Tuning a nanobody against a braconid chemosensory protein

The starting design is a nanobody that sits against a mostly helical surface of its target, a chemosensory protein from Braconidae.

Target sequence: MKYYGVIVIGIVFAAVSCEELYSDKYDVLNVEEVLAHDELRDTYYNCFMDRGPCAEDADYWKGNFPEAVVTNCRKCTEWQKVAFDKIADWYSSHQPDNWNSLIDKMLQEAKARNIEDRK

Starting nanobody: QVQLAESGGGLVQAGGSLRLSCAASGRNFSIATMGWFRQAPGKERDFVAGIFVDDGITYYADSVKGRFTITRDNYKNTLYLQMDSLKPEDTAVYYCKGLVKDLVTDTYYNVWGQGTLVTVSS

This is the structural model for those sequences.
Amino acid sequence: MKYYGVIVIGIVFAAVSCEELYSDKYDVLNVEEVLAHDELRDTYYNCFMDRGPCAEDADYWKGNFPEAVVTNCRKCTEWQKVAFDKIADWYSSHQPDNWNSLIDKMLQEAKARNIEDRK
Amino acid sequence: QVQLAESGGGLVQAGGSLRLSCAASGRNFSIATMGWFRQAPGKERDFVAGIFVDDGITYYADSVKGRFTITRDNYKNTLYLQMDSLKPEDTAVYYCKGLVKDLVTDTYYNVWGQGTLVTVSS
């Protein structure tokens, strides 16, 4: 929806309600390759768990992942939904304890943000 | 296994109210979050409202904030959605969803109900 002048105000309201997805800037990562390589996979995991440094892409996704968990990836791109499913399938099958720890942390982070927003 | 069953859908005039219910049943599970989603004809399933089960903290999509209220009865394992000031745009199939931990396998998974139709006439 594009309109001149008045559109800027109208688009802002409509876009906020309908079309705001997470950025696709990092939707180029080979998720299967990451999951297949222990050190690379664990680097991402440790970033999300605050146990190690975050590359630029991981830092971005880490900021959005808690909300994605509790909203069923409402604001995810299609690539991100597929990536989420691949990650969930791999961890639940191969490292269920690590999956549970990650989800527990994401739930606490999502809750903390919602408490902050209610103030 | 856990099952979710929605009820309370129907036809209502714009400006009216409706209350949806979602009953959770089964064994060997705990629920971390529950929520309501909706799917209008020809659209993808969209988030409406959610609740953290352990302390009752709620969160809402902007489109329903102030009009819809999510609550839960922990004793009955039942989730509710009070929908006030309904608009034709709220017409959709409403789904209940749980993020559930299986206490036998110690794994998180999502479970969905079958849906209940809400039609808001102008």
């Amino acid at each position: 929806m594009k309109y001149y002048g008045v559109i800027v105000i109208g688009i802002v309201f409509a876009a906020v309600s309908c079309e705001e997805l997470y950025s696709d800037k990092y939707d180029v990562l080979n998720v299967e390759e990451v999951l297949a390589h222990d050190e690379l996979r664990d680097t991402y995991y440790n970033c999300f768990m605050d146990r190690g440094p975050c590359a630029e892409d991981a830092d971005y996704w880490k900021g959005n992942f808690p909300e994605a968990v509790v909203t069923n990836c409402r604001k995810c791109t299609e690539w991100q939904k597929v990536a989420f499913d691949k990650i969930a399938d791999w961890y639940s099958s191969h490292q269920p304890d690590n999956w549970n720890s990650l989800i527990d942390k994401m739930l606490q982070e999502a809750k903390a943000r919602n408490i902050e927003d209610r103030k | 296994q856990v099952q979710l069953a929605e009820s309370g859908g129907g036809l209502v005039q714009a400006g009216g109210s409706l209350r949806l219910s979602c009953a959770a049943s089964g064994r060997n599970f705990s629920i971390a979050t529950m929520g309501w989603f909706r799917q209008a004809p020809g659209k993808e399933r969209d988030f409406v409202a959610g609740i953290f089960v352990d302390d009752g903290i709620t969160y809402y999509a902007d489109s329903v904030k102030g009009r819809f209220t999510i609550t839960r009865d922990n004793y009955k394992n039942t989730l509710y959605l009070q929908m006030d000031s309904l608009k034709p745009e709220d017409t959709a199939v409403y789904y209940c969803k749980g993020l559930v931990k299986d206490l036998v396998t110690d794994t998180y998974y999502n479970v969905w109900g079958q849906g209940t139709l809400v039609t808001v006439s102008s």

Numbering is sequential along each chain, with no antibody scheme. The binder's CDR2 loop covers target Val70 and Lys111, its CDR3 lies along the target helix from Asn100 to Leu107, and its framework meets target Thr71, Asn72, Arg74 and Lys81.

All structures and binding effects here come from a model's calculations, not from measurement. Each mutant is made from, and compared with, the best so far, called the working design, and its edits are kept only if it is superior.

Problem: What follows from changing threonine 107 to glutamine and tyrosine 109 to isoleucine in the binder's CDR3?

Solution: Predicted binding is stronger, and this becomes the working design. Gln107 grazes target Pro96 and Asn100, as threonine did, plus Ser92 and Trp99. Position 109 has no lasting contact either way, so the contacts hardly explain the gain.

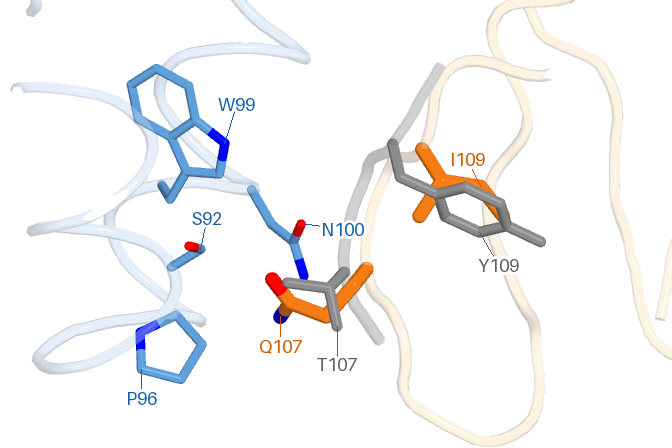
Threonine 107 to glutamine and tyrosine 109 to isoleucine (old side chains gray, new orange), with target Ser92, Pro96, Trp99 and Asn100 in blue. Here and below, any dashes link polar atoms that lie close in one sampled model; some don't hold up in repeat predictions, and the text doesn't count them.

Problem: How do aspartate 54 to serine (CDR2) and leucine 99 to arginine (CDR3) fare?

Solution: Predicted affinity decreases sharply. A salt bridge to target Lys111 becomes a hydrogen bond, and Arg99 brings charge against hydrophobic target Leu107. Either could be costly.

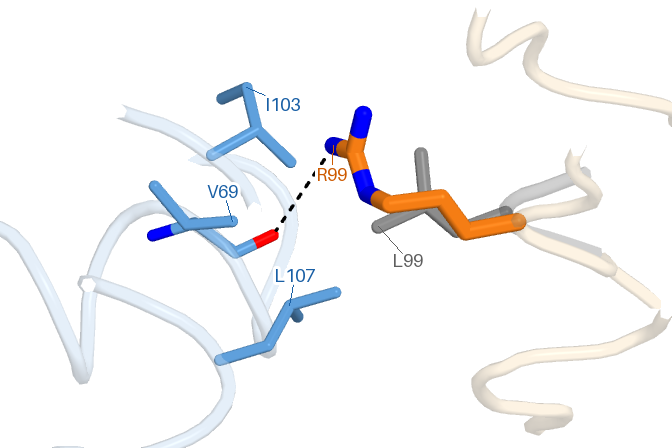
Leucine 99 to arginine, with target Val69, Ile103 and Leu107.

Problem: What about aspartate 55 to histidine (CDR2) with leucine 99 to threonine?

Solution: The mutant is inferior by the score. His55 hydrogen-bonds to target Lys111 in place of a salt bridge. The smaller Thr99 scarcely reaches target Leu107, so lost hydrophobic packing may contribute.

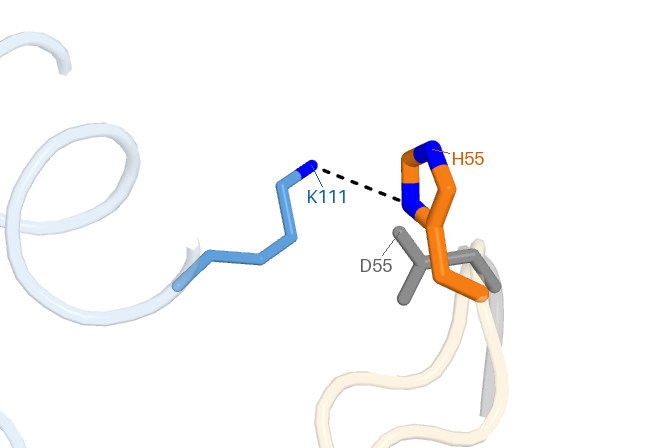
Aspartate 55 to histidine, with target Lys111.

Problem: What comes of threonine 33 to proline (CDR1) and tyrosine 59 to valine (CDR2)?

Solution: Binding is far less likely, by the model, which cannot place the nanobody reliably. Valine lacks the ring and hydroxyl with which Tyr59 engaged target Val70, and proline may distort CDR1.

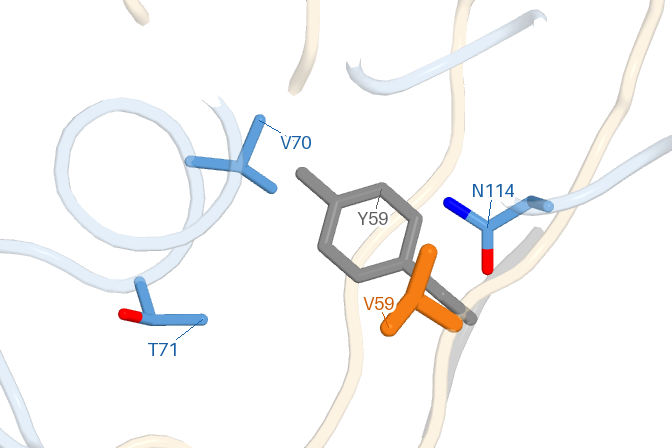
Tyrosine 59 to valine, with target Val70, Thr71 and Asn114.

Problem: How do alanine 32 to valine (CDR1) and tyrosine 108 to glycine (CDR3) affect binding?

Solution: Predicted binding is much weaker, and the binder's placement is uncertain. Ala32 only brushed the target, whereas Tyr108 lay against target Asn100, Ile103, Asp104 and Leu107, making the missing ring the likelier cause.

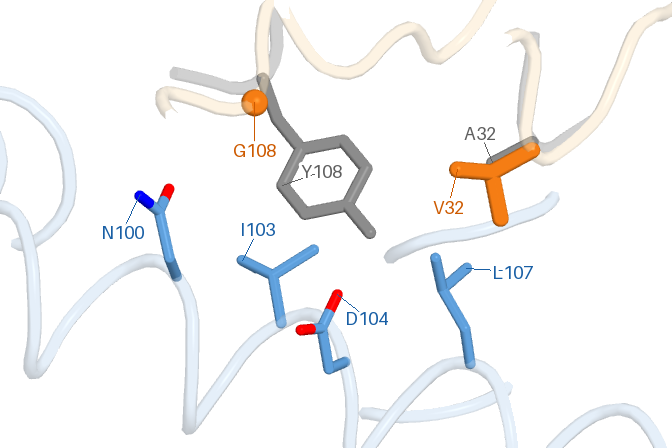
Tyrosine 108 to glycine and alanine 32 to valine, with target Asn100, Ile103, Asp104 and Leu107.

Problem: What happens with phenylalanine 52 to serine (CDR2) and aspartate 106 to glutamate (CDR3)?

Solution: The pair is computed to be highly unfavorable, and no dependable complex emerges. Serine probably cannot replace the ring's packing against target Val70, Ala110 and Lys111, though the longer acid at 106 may share the blame.

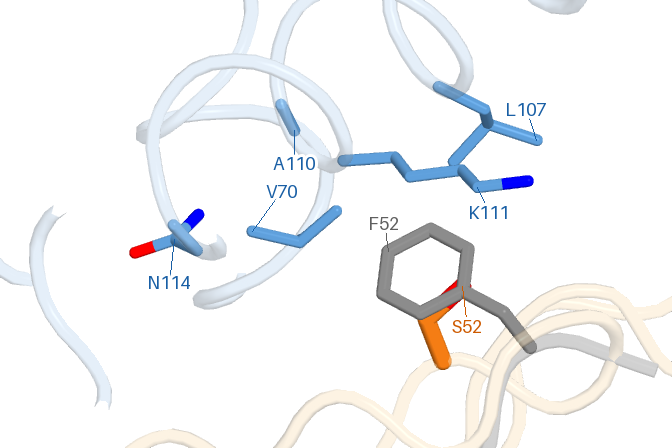
Phenylalanine 52 to serine, with target Val70, Ala110 and Lys111.

Problem: And phenylalanine 52 to tyrosine with tyrosine 59 to asparagine?

Solution: Predicted affinity decreases steeply. Tyr52 still meets target Ala110 and Lys111, but neither edited residue now rests on target Val70, and the hydrogen bond to its backbone disappears. Uncovering that valine is a plausible cause.

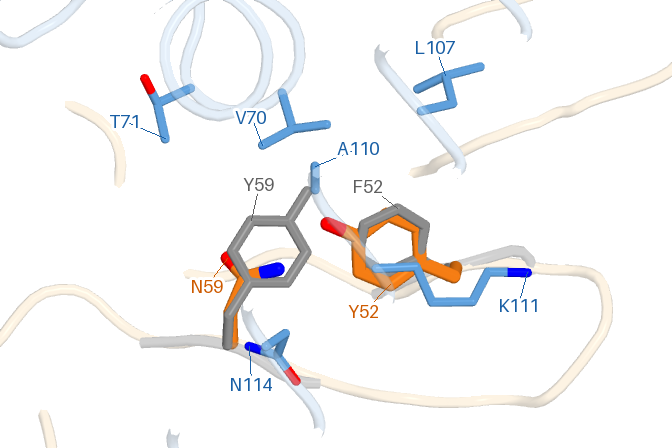
Phenylalanine 52 to tyrosine and tyrosine 59 to asparagine, with target Val70, Lys111 and Asn114.

Problem: What do phenylalanine 52 to threonine and tyrosine 108 to methionine do?

Solution: By the model, this mutant is much less likely to bind. Its position is too uncertain to read contacts from, but losing two well-packed rings presumably hurts.

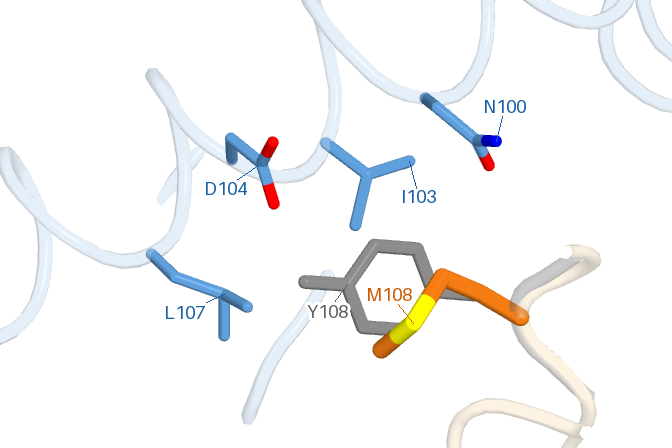
Tyrosine 108 to methionine, overlaid on the working design's pose, with target Ile103, Asp104 and Leu107.

Problem: How do tyrosine 59 to tryptophan and leucine 99 to phenylalanine fare?

Solution: Predicted binding is weaker. Phe99 adds target Val69 and Ile103 to its contacts, but Trp59 loses the backbone hydrogen bond to target Val70. Binder Phe52 and Tyr108 also lose some packing, suggesting that the extra bulk shifts the fit.

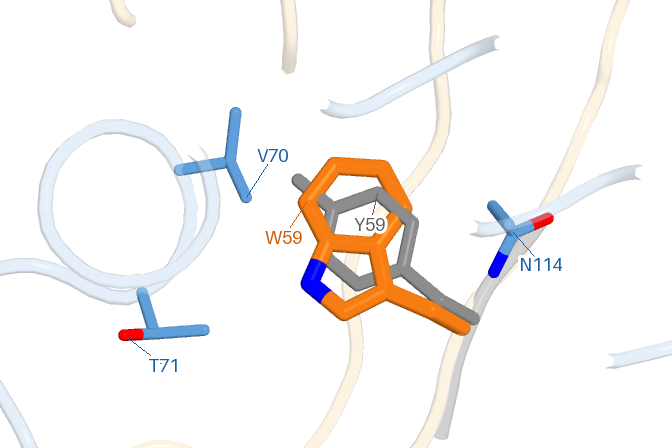
Tyrosine 59 to tryptophan, with target Val70, Thr71 and Asn114.

Problem: What results from phenylalanine 52 to glutamine and isoleucine 57 to asparagine, both in CDR2?

Solution: The mutant is far inferior by the score and has no trustworthy placement. Two hydrophobic neighbors of target Lys111 turn polar, probably sacrificing packing.

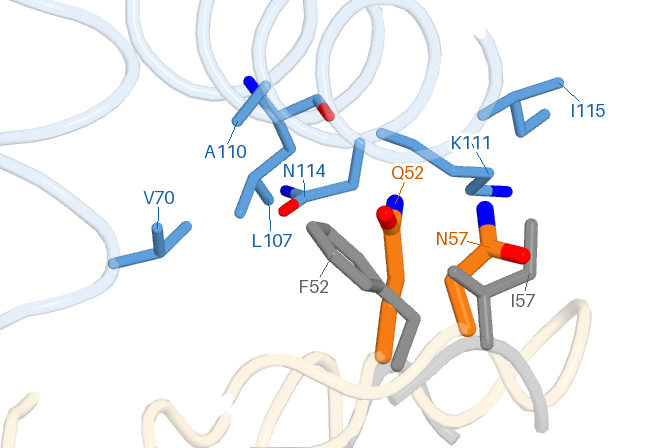
Phenylalanine 52 to glutamine and isoleucine 57 to asparagine, overlaid on the working design's pose, with target Val70, Lys111 and Ile115.

Problem: What about threonine 33 to valine with isoleucine 57 to serine?

Solution: Predicted affinity increases, and both edits join the working design. Position 33 still only skims the target. Ser57 gives up packing against target Lys111 and Ile115, and binder Asp55 loses its salt bridge. However, target Asn114 gains contact with binder Phe52 and a hydrogen bond to the backbone of binder Thr58, so the loop may settle better.

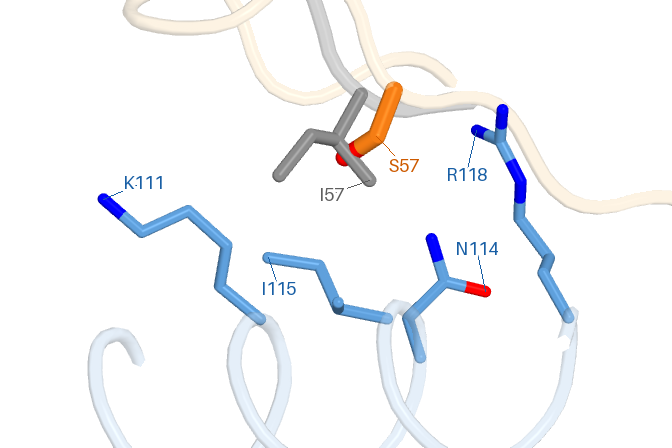
Isoleucine 57 to serine, with target Lys111, Asn114, Ile115 and Arg118.

Problem: In CDR3, what follows from lysine 97 to leucine and tyrosine 108 to tryptophan?

Solution: The pair is computed to be unfavorable. Trp108 keeps tyrosine's packing partners, Leu97 stays marginal like the lysine, and binder Asp55 slips off target Lys111. These small differences leave the cause unclear.

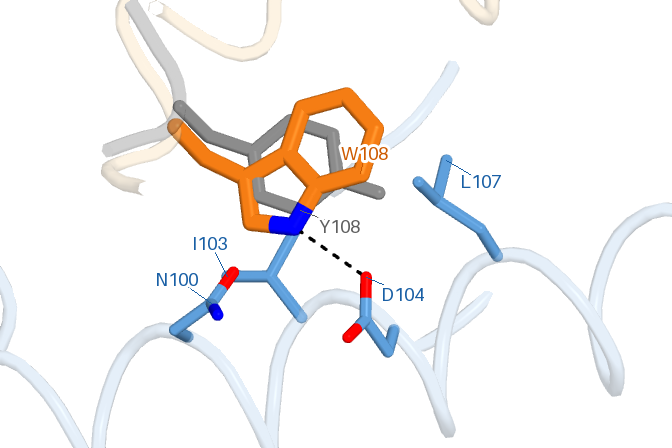
Tyrosine 108 to tryptophan, with target Asn100, Ile103, Asp104 and Leu107.

Problem: And lysine 97 to tryptophan with glutamine 107 to leucine?

Solution: This mutant is superior by the score and becomes the working design. Two glancing contacts turn into packing: binder Trp97 against target Val70 and Asn72, and binder Leu107 against target Ser92 and Pro96. Together they seem to outweigh a lost salt bridge between binder Lys101 and target Asp104.

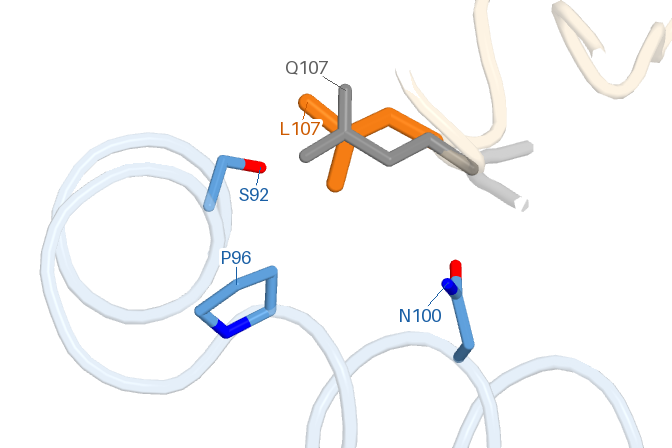
Glutamine 107 to leucine, with target Ser92, Pro96 and Asn100.

Problem: What do aspartate 106 to glutamate and tyrosine 108 to glutamate do?

Solution: Predicted binding is far weaker. Glu106 remains near the like charge of target Asp97. Glu108 loses contact with target Leu107 and trades a hydrogen bond to target Asp104 for probable repulsion.

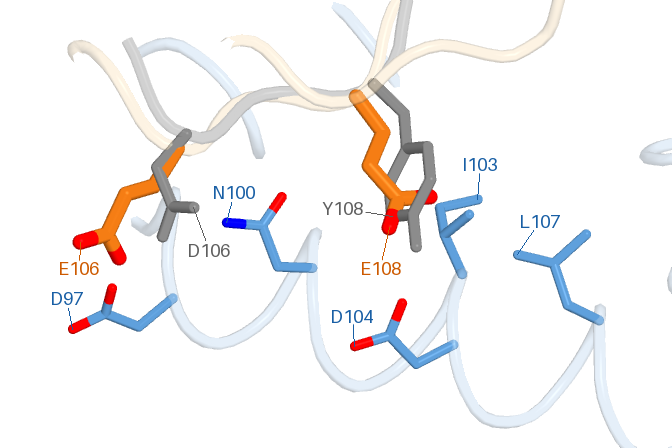
Tyrosine 108 and aspartate 106 to glutamate, with target Asp97, Asp104 and Leu107.

Problem: How do aspartate 55 to tryptophan and binder leucine 107 to histidine fare?

Solution: The model finds binding less likely. Position 55 switches from target Lys111 to Ile115, while His107 keeps target Pro96 but loses Ser92. Framework packing also thins, so the cost may be spread out.

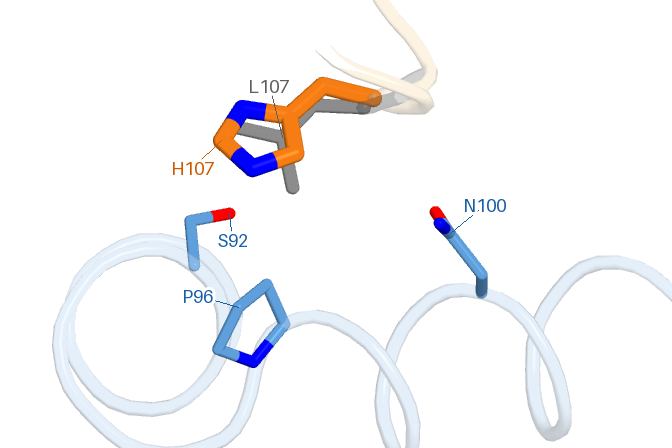
Binder leucine 107 to histidine, with target Ser92, Pro96 and Asn100.

Problem: What comes of aspartate 54 to glutamine with tyrosine 108 to asparagine?

Solution: Predicted affinity decreases greatly. Both amides hydrogen-bond to the target, but that apparently cannot replace the salt bridge to target Lys111 and the ring's packing against target Asp104 and Leu107.

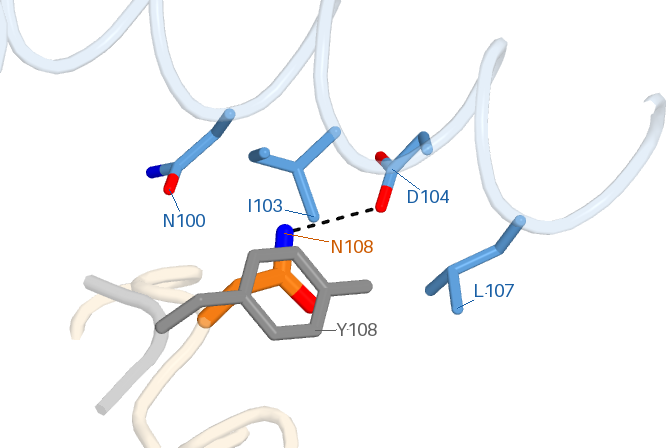
Tyrosine 108 to asparagine, with target Asn100, Ile103, Asp104 and Leu107.

Problem: What happens when aspartate 54 to glutamine accompanies serine 57 to lysine?

Solution: The combination is computed to be very unfavorable. Lys57 gains hydrogen bonds to the target backbone, but the salt bridge to target Lys111 goes, as do contacts with target Asn114. A more positive loop probably suits this basic stretch poorly.

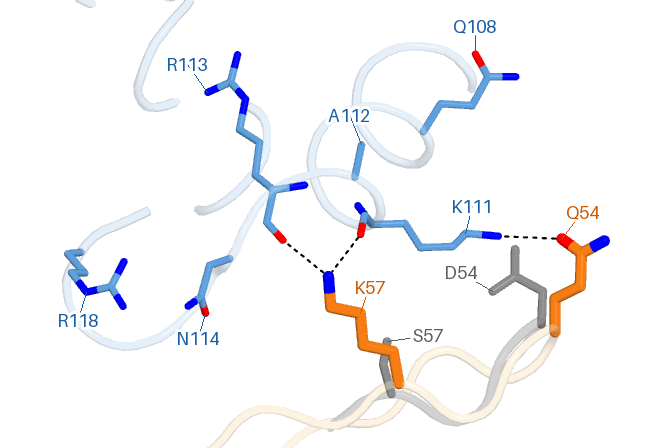
Serine 57 to lysine and aspartate 54 to glutamine, with target Lys111, Arg113, Asn114 and Arg118.

The best design overall carries Val33, Ser57, Trp97, Leu107 and Ile109. Its predicted binding is far stronger than the starting design's, and its interface is modelled with confidence.

Final nanobody: QVQLAESGGGLVQAGGSLRLSCAASGRNFSIAVMGWFRQAPGKERDFVAGIFVDDGSTYYADSVKGRFTITRDNYKNTLYLQMDSLKPEDTAVYYCWGLVKDLVTDLYINVWGQGTLVTVSS

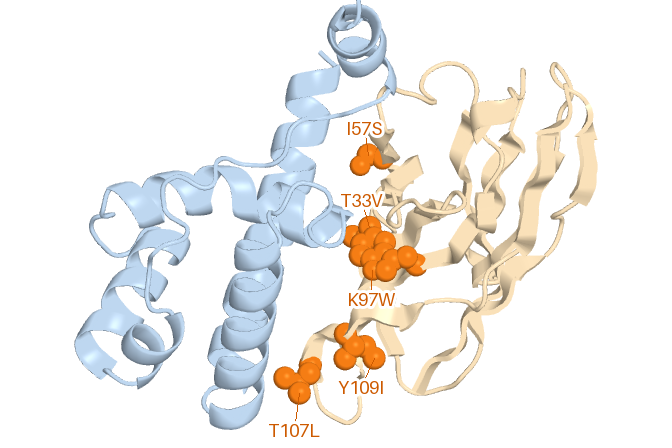
The final complex, target pale blue and binder pale orange, with side chains that differ from the start as orange spheres.

Because the edits came in pairs, each position's needs are inferred. The predictions favor three aromatic anchors on the binder: Phe52 against target Val70 and Ala110, Tyr59 hydrogen-bonded to the backbone of target Val70, and Tyr108 across target Ile103, Asp104 and Leu107. They also favor an acid at binder position 54 to pair with target Lys111, and a medium-sized hydrophobic residue, leucine, at 99. Every mutant that alters one of these five is inferior by the score.

Around that core, the predictions favor a small serine at binder position 57 and hydrophobic packing from tryptophan at 97 and leucine at 107. The binder's framework contacts, including Phe37, Asp46 and Phe47, persist but are untested. The changes to avoid, by the model, are small or polar replacements for the anchors, an acid facing target Asp104, and loss of the charge at binder position 54. Extra bulk at 59, 99 or 108 brings no predicted gain in the pairs tried.